Researcher: The target is a response regulator from Leptolyngbya sp. PL-A3, possibly just one domain: MPDSVYRILVVDDVLDNSFLLQTVLQAEGYEVECADNGQLALKKAELFSPHLILLDLMMPGMNGDEVVWKMQDSPNVSAIPIFLVTAYGESESIQSVEAHVEEIIHKPIDFENLLLRIKNLLVNKEIF

The starting minibinder is: LLEEFRRFVERERGRYSPEFDNFFDYLFGKLDAIEADPDLSDAEVEEKIREIYELLEEFLDHFQPR

Backbone model:
Amino acid sequence: MPDSVYRILVVDDVLDNSFLLQTVLQAEGYEVECADNGQLALKKAELFSPHLILLDLMMPGMNGDEVVWKMQDSPNVSAIPIFLVTAYGESESIQSVEAHVEEIIHKPIDFENLLLRIKNLLVNKEIF
Amino acid sequence: LLEEFRRFVERERGRYSPEFDNFFDYLFGKLDAIEADPDLSDAEVEEKIREIYELLEEFLDHFQPR
């Protein structure tokens, strides 16, 4: 019996960004956790077992591309799909990891488009 | 209630980052869908609009204009 609350981990070092994503996603019925750095993201990916990770590319310390690689090396989390969130002009950083992420989401985030992509990944594909 | 929401957002547009303008567009999309839904009663419409105002209030309580 599915009790079908999908879990989303939001990784962004800018608190205002993660609050806004959390607000929108929670309003749509998702369970949301946030991480403000890559090391915490890796820990929460294992403990929270999200169905999807929204990962900001440019973070101080551990960039999003390093987070992608470390998750690939972790068998407990390597299967979790990742949407990589990036600004235009970050194409060099994207190239190393784009084969390992599910979608690339460009800033400024179009929330309606994001929600459709999430639904297509988590809800609609599972139905058919 | 709806016209006050639209006037408020129009005054606030451009005072925040572009993600905030996209958030306002998301809220307008929800309002448009509620008003267009023939299956909702008047009471259900009012309840859903109030939920959208609560989202806006959370946003404004958290964020500062530029």

How does it sit?

Modeller: All structures and outcomes here are computed, with no measured binding behind them. On binder helix 2, N22 hydrogen-bonds to the target's I109 backbone, while F23 and Y26 cover a hydrophobic patch formed by target L20, V24, F111 and L115. Binder Y26 and K30 both engage target E28. On helix 3, L55 touches target A27, and H62 and the following F63 lie against target D16 and F19. Binder loop residues P18 and E19 rest on target P108.

Researcher: Is N22E+F23N worth pursuing for binding?

Modeller: No, it is predicted to bind far worse, with no reliable pose. Binder N22 normally bonds to the target's I109 backbone, and F23 packs against target L20, V24 and F111. Putting a charge and a small polar group on that greasy surface is probably costly, though their effects can't be separated.

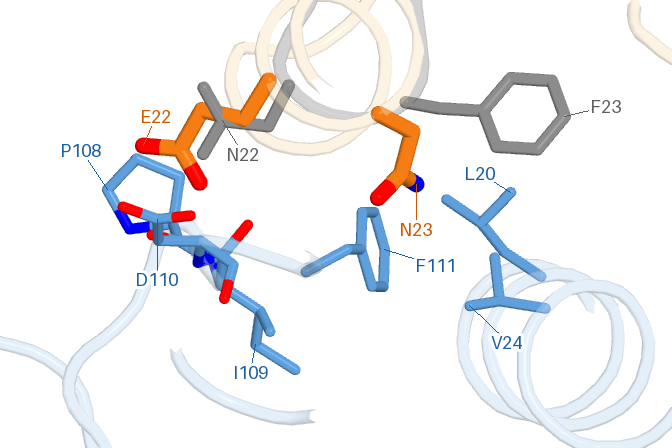
N22E+F23N overlaid on the parent pose near target L20, V24, I109 and F111, with old side chains gray, new ones orange and target residues blue. Each close-up shows one of several predicted models, with close polar atoms joined by dashes; the text goes by what most predictions agree on, which may be fewer bonds.

Researcher: How would Y26F+H62I change the interaction?

Modeller: It is expected to weaken it, and the pose becomes uncertain. Both replacements are hydrophobic, but neither side chain can hydrogen-bond, as Y26 does to target E28 and H62 to target D16. Those acids may need polar partners.

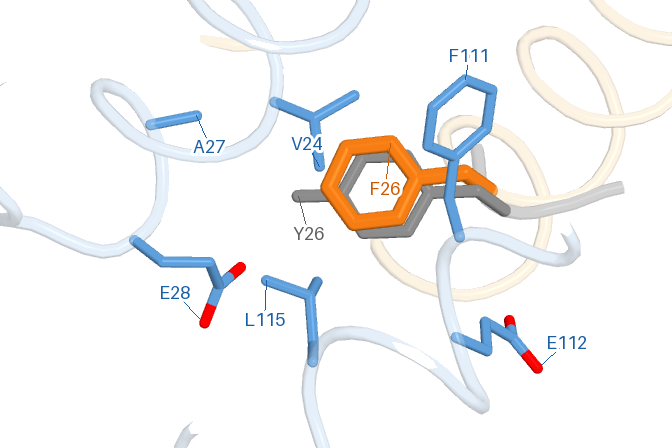
Y26F beside target V24, E28 and L115.

Researcher: Would H62Y+F63M compromise the binder's hold?

Modeller: Unlikely; the modelled hold tightens. Y62 keeps histidine's contacts with target D16 and F19, adds a bond to the D16 backbone and reaches target L15. M63 gives up phenylalanine's packing on target D16, F19 and L20, so tyrosine is the likelier source of the gain. This becomes the parent sequence.

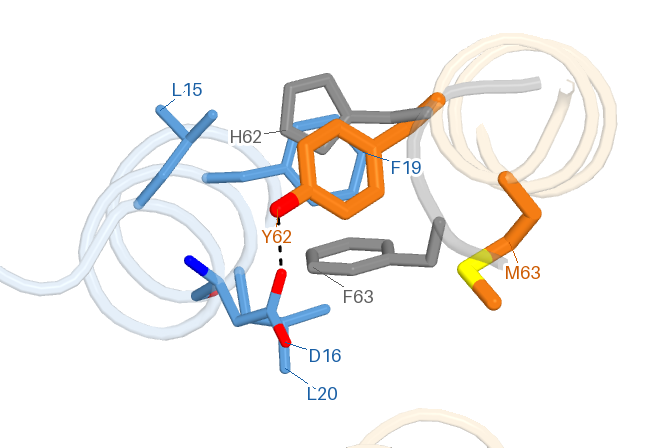
H62Y+F63M beside target L15, D16, F19 and L20.

Researcher: Can N22R+Y26K out-bind the parent sequence?

Modeller: No, it falls far short in the prediction and finds no dependable pose. Lysine could in principle pair with target E28, but it lacks the ring that covers target V24, F111 and L115. Arginine may also fit poorly where compact N22 meets the target backbone.

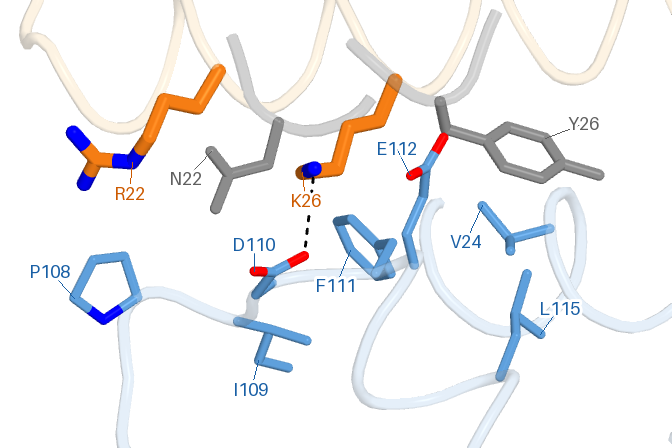
N22R+Y26K near target V24, I109, F111 and L115.

Researcher: I'm worried E19D+K30R might wreck binding. Should I be?

Modeller: No, predicted binding stays about the same. Binder position 19 goes from packing on target P108 to grazing that area, and R30 only brushes target E28, where lysine forms a salt bridge. Binder F59 gains contact with target L20. Both substitutions conserve charge, which may explain the tolerance. The parent sequence stays.

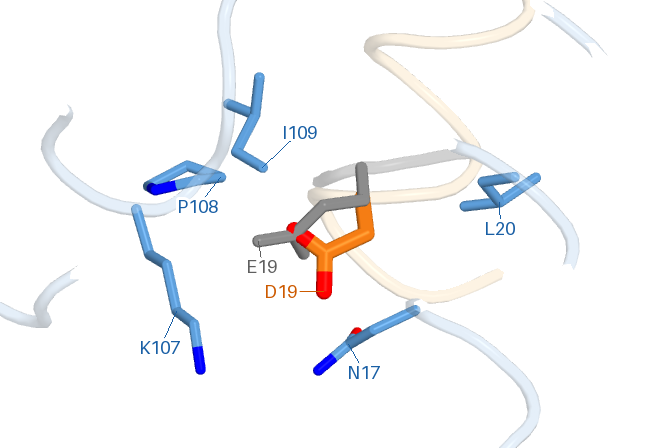
E19D near target N17, P108 and I109.

Researcher: What's the effect of L55R+Y62Q on binding?

Modeller: Negative, as predicted. Binder position 55 shifts from target A27 to T23. Q62 loses tyrosine's bonds to target D16 and only skims L15 and F19, suggesting that polarity alone can't replace the ring. New packing by binder F59 and M63 doesn't compensate.

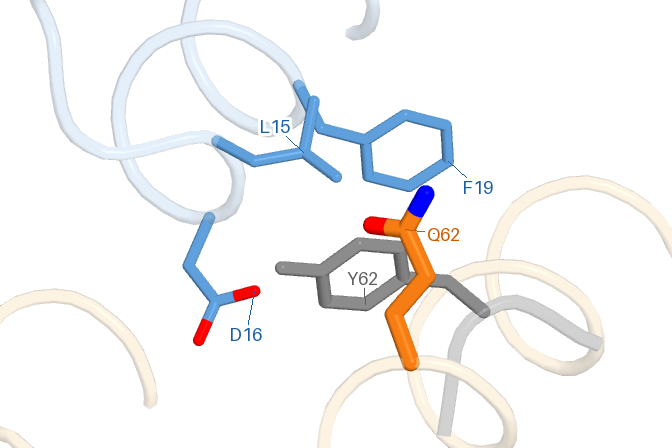
Y62Q beside target L15, D16 and F19.

Researcher: Is D25N+Y62V worth pursuing?

Modeller: No, its computed binding is worse. Binder position 25 hardly reaches target E112 either way. V62 still packs on target D16 and F19, but loses the hydrogen bonds and the reach to target L15, making it the likelier cause.

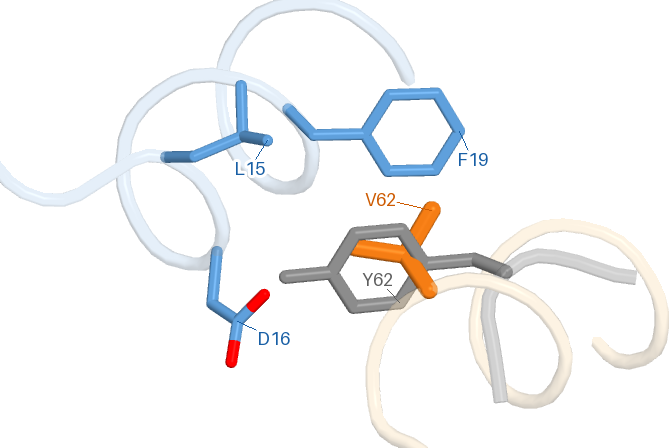
Y62V beside target L15, D16 and F19.

Researcher: How would D25Q+Y62L change the interaction?

Modeller: It would weaken it greatly in the model, leaving no trustworthy pose. Binder D25 has little contact to lose, whereas leucine removes Y62's bonds to target D16. Why this fares so much worse than the valine variant is unclear.

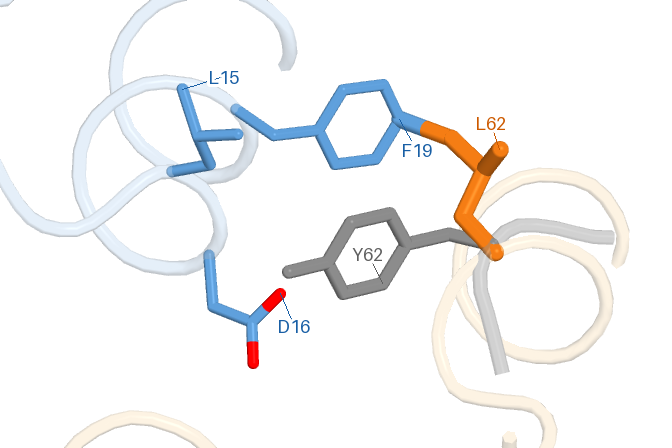
Y62L near target L15, D16 and F19.

Researcher: Would E19K+N22P compromise the hold?

Modeller: Yes, the predicted hold loosens. The binder sits differently, losing the contacts of E19 with target P108 and of N22 with target I109 and F111. Proline has no side-chain donor and can distort a helix, although the charge reversal may contribute too.

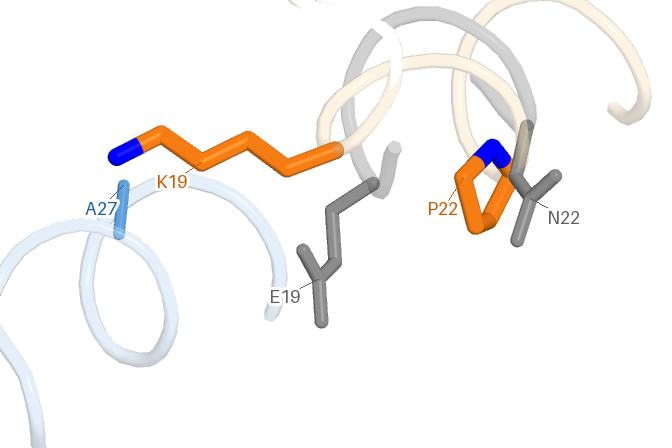
E19K+N22P near target A27, with the old binder overlaid on the variant's pose.

Researcher: Can D25R+E58R out-bind the parent sequence?

Modeller: Yes, it is predicted to. Both binder acids barely meet the target. R25 now forms salt bridges with target D110 and E112, while R58 packs on target T23 and hydrogen-bonds to T23 and Q26. Long, positive side chains seem to suit this acidic, polar rim. Both join the parent sequence.

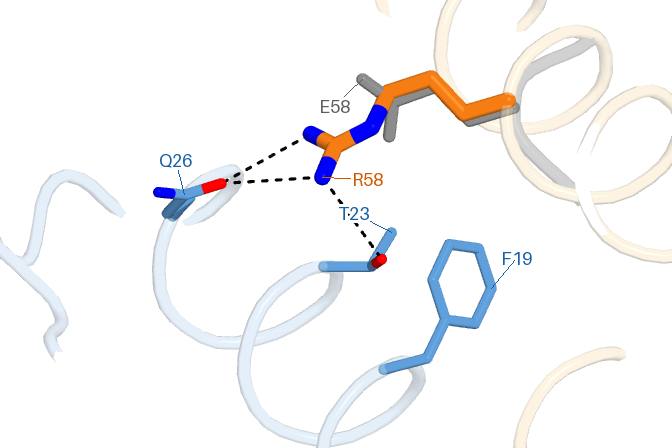
E58R beside target F19, T23 and Q26.

Researcher: Should I worry about G29R+F59L?

Modeller: Yes, binding is predicted to worsen. From marginal contacts, R29 gains a salt bridge with target E112 and L59 packs on target F19, but binder R58 loses its bond to target T23. The contacts don't fully explain the decline; an added salt bridge is no guarantee.

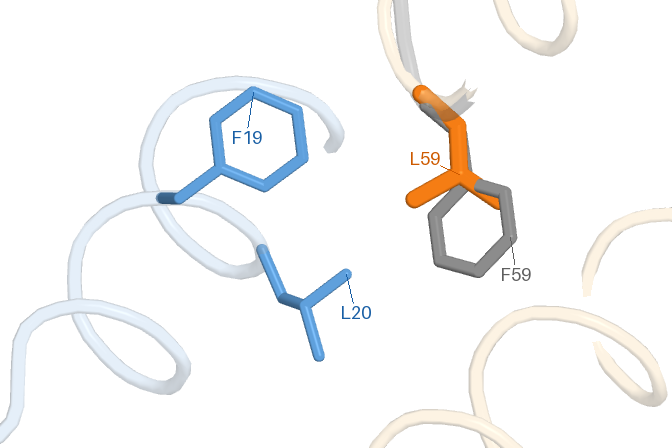
F59L beside target F19 and L20.

Researcher: What does E19I+M63F do to binding?

Modeller: Positive, in the model. Restored F63 packs on target D16, F19 and L20, where methionine has no lasting contact. I19 drops glutamate's contacts with target P108 and I109, while binder N22 gains a bond to the P108 backbone. The ring plausibly helps, though neither substitution is isolated. Both carry forward.

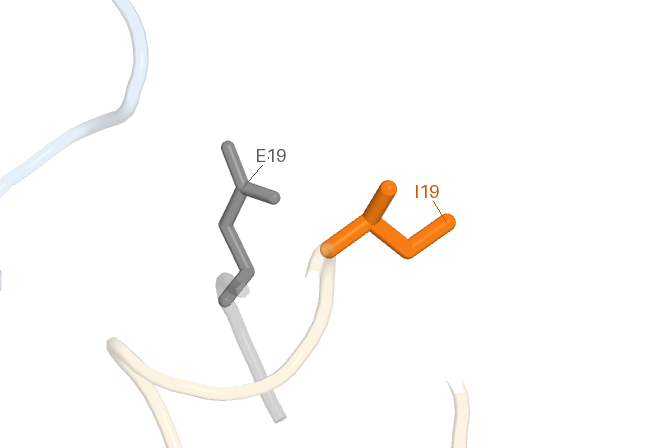
E19I, with the old binder overlaid on the variant's pose and no target residue near enough to draw.

Researcher: Is N22Y+K30F worth pursuing?

Modeller: No, expected binding is far worse. The pose changes, with Y22 landing on target A27, away from the P108 and I109 backbone. F30 cannot replace lysine's salt bridge to target E28. Two polar anchors go at once.

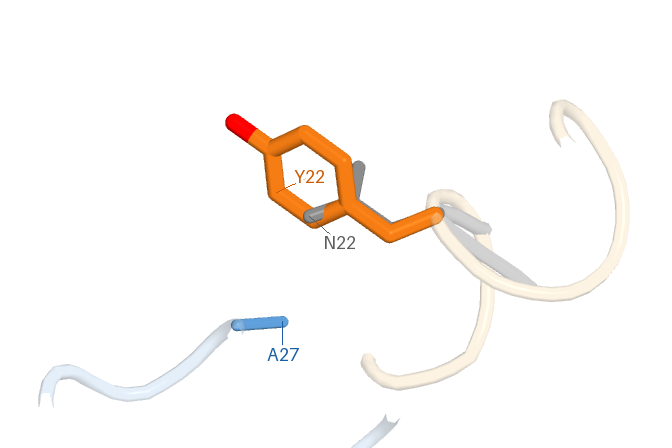
N22Y near target A27, with the old binder overlaid on the variant's pose.

Researcher: How would N22M+F63Y change the interaction?

Modeller: It is predicted to weaken it sharply. M22 packs on target L20 and F111 but lacks asparagine's backbone bonds. Y63 leaves target L20 and bonds to target D16, while binder Y62 loses its own hold on D16. The two tyrosines may compete for that acid.

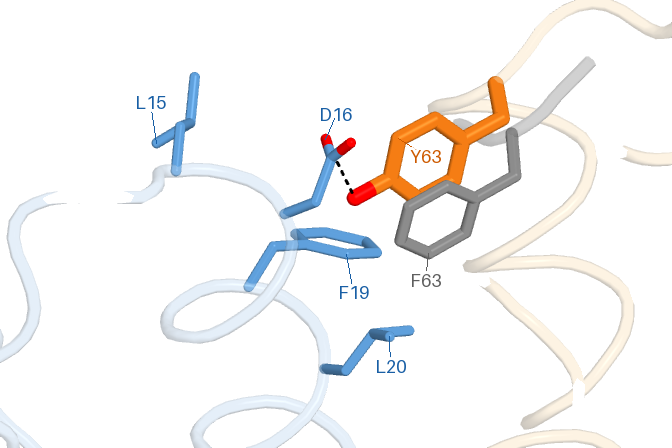
F63Y beside target D16, F19 and L20.

Researcher: Would F23M+Y62H compromise the hold?

Modeller: Yes, severely, according to the prediction. Yet M23 still touches target L20 and V24, and H62 still bonds to target D16. Position 62 does lose packing on D16, and binder N22 loses some grip on target P108 and I109. These shifts hardly explain so large a drop; perhaps the larger rings fill the space better.

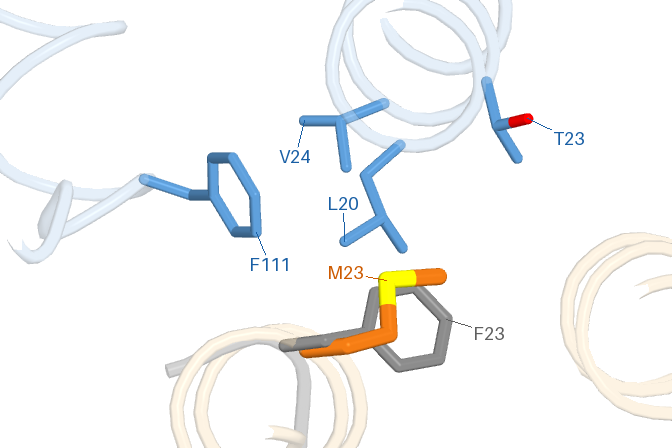
F23M beside target L20, V24 and F111.

Researcher: Can N22E+K30E out-bind the parent sequence?

Modeller: No, its computed binding falls far short. The binder repositions, and E22 ends up at target A27. Glutamate cannot donate asparagine's backbone hydrogen bonds, and E30 would probably repel target E28, which lysine attracts.

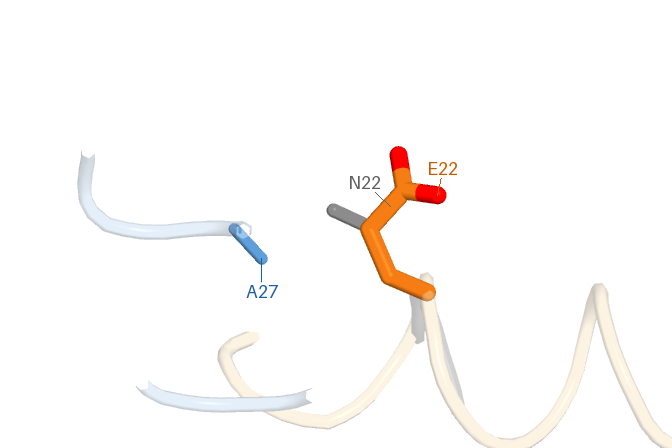
N22E near target A27, with the old binder overlaid on the variant's pose.

Researcher: Should I worry that F20Y+K30M wrecks binding?

Modeller: Yes, predicted binding is much worse. Binder F20 only grazes target L20, whereas Y20 packs on target F111 and bonds to its backbone, but in a different pose. Uncharged M30 loses the salt bridge to target E28, which the new bond apparently cannot offset.

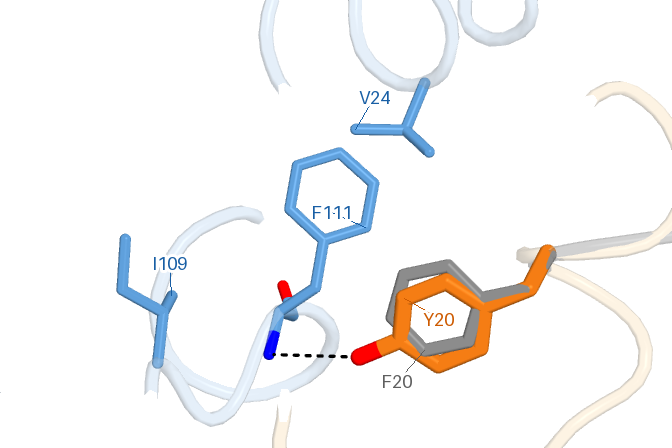
F20Y near target V24, I109 and F111, with the old binder overlaid on the variant's pose.

Researcher: What's the effect of Y26N+F63K?

Modeller: Negative, and strongly so in the prediction, with no settled pose. One binder ring is removed from target V24, F111 and L115, the other from target F19 and L20. A short amide and a charged chain probably cover those hydrophobic surfaces poorly.

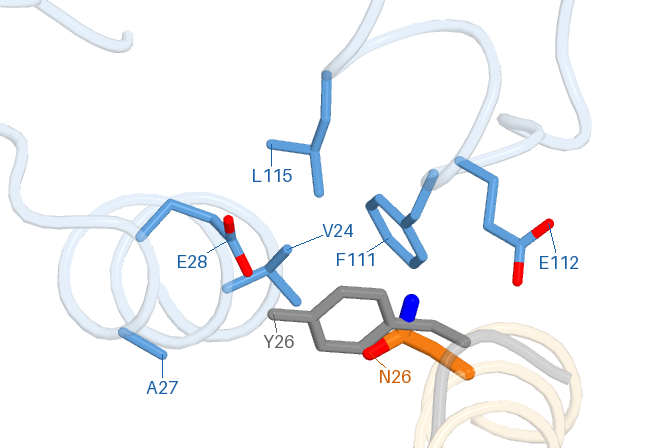
Y26N near target V24, E28, F111 and L115.

Researcher: Is E46R+L55T worth pursuing?

Modeller: Yes, it is predicted to bind better, though the contacts don't show why. Binder position 46 has no stable target contact either way. T55 keeps leucine's contact with target A27 but loses T23, and binder N22 loses its P108 bond and I109 packing. Extra positive charge might favor the acidic target. Both substitutions are kept.

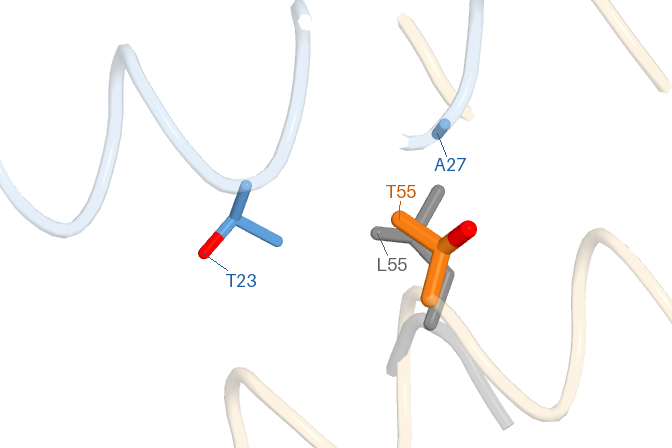
L55T beside target T23 and A27.

Researcher: Which design is best overall?

Modeller: That one, with E19I+D25R+E46R+L55T+E58R+H62Y relative to the start. It has a confidently modelled interface and far better predicted binding: LLEEFRRFVERERGRYSPIFDNFFRYLFGKLDAIEADPDLSDAEVREKIREIYETLERFLDYFQPR

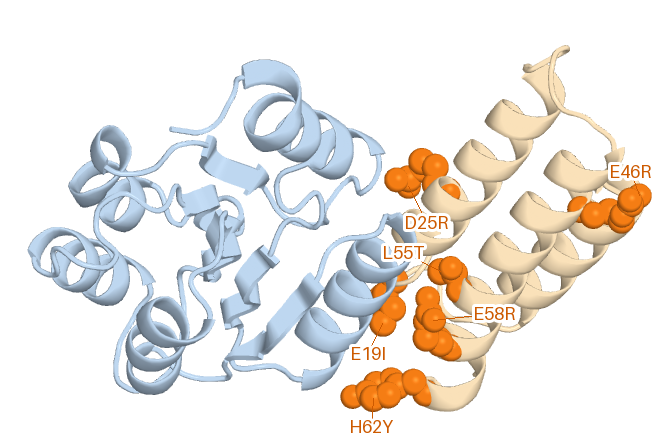
The final complex, with the target pale blue, the binder pale orange and side chains differing from the start as orange spheres.

Researcher: What does this target want from a binder?

Modeller: The predictions favor aromatic rings on its hydrophobic face: binder F23 on target L20 and V24, Y26 across target V24, F111 and L115, and F63 on target F19 and L20, supported by binder F59. They also favor well-placed hydrogen-bond donors: binder N22 for the target's I109 backbone, Y26 for target E28 and Y62 for target D16. A positive residue at binder position 30 suits E28, with lysine making the salt bridge and arginine tolerated.

Around the edge, arginines at binder positions 25, 46 and 58 and threonine at 55 accompany predicted gains, although those arginines are not among the final steady contacts. Since substitutions come in pairs, individual credit remains an inference. The predictions argue against replacing N22, removing the positive charge at 30, or exchanging the rings at 23, 26 and 62 for smaller or non-aromatic side chains.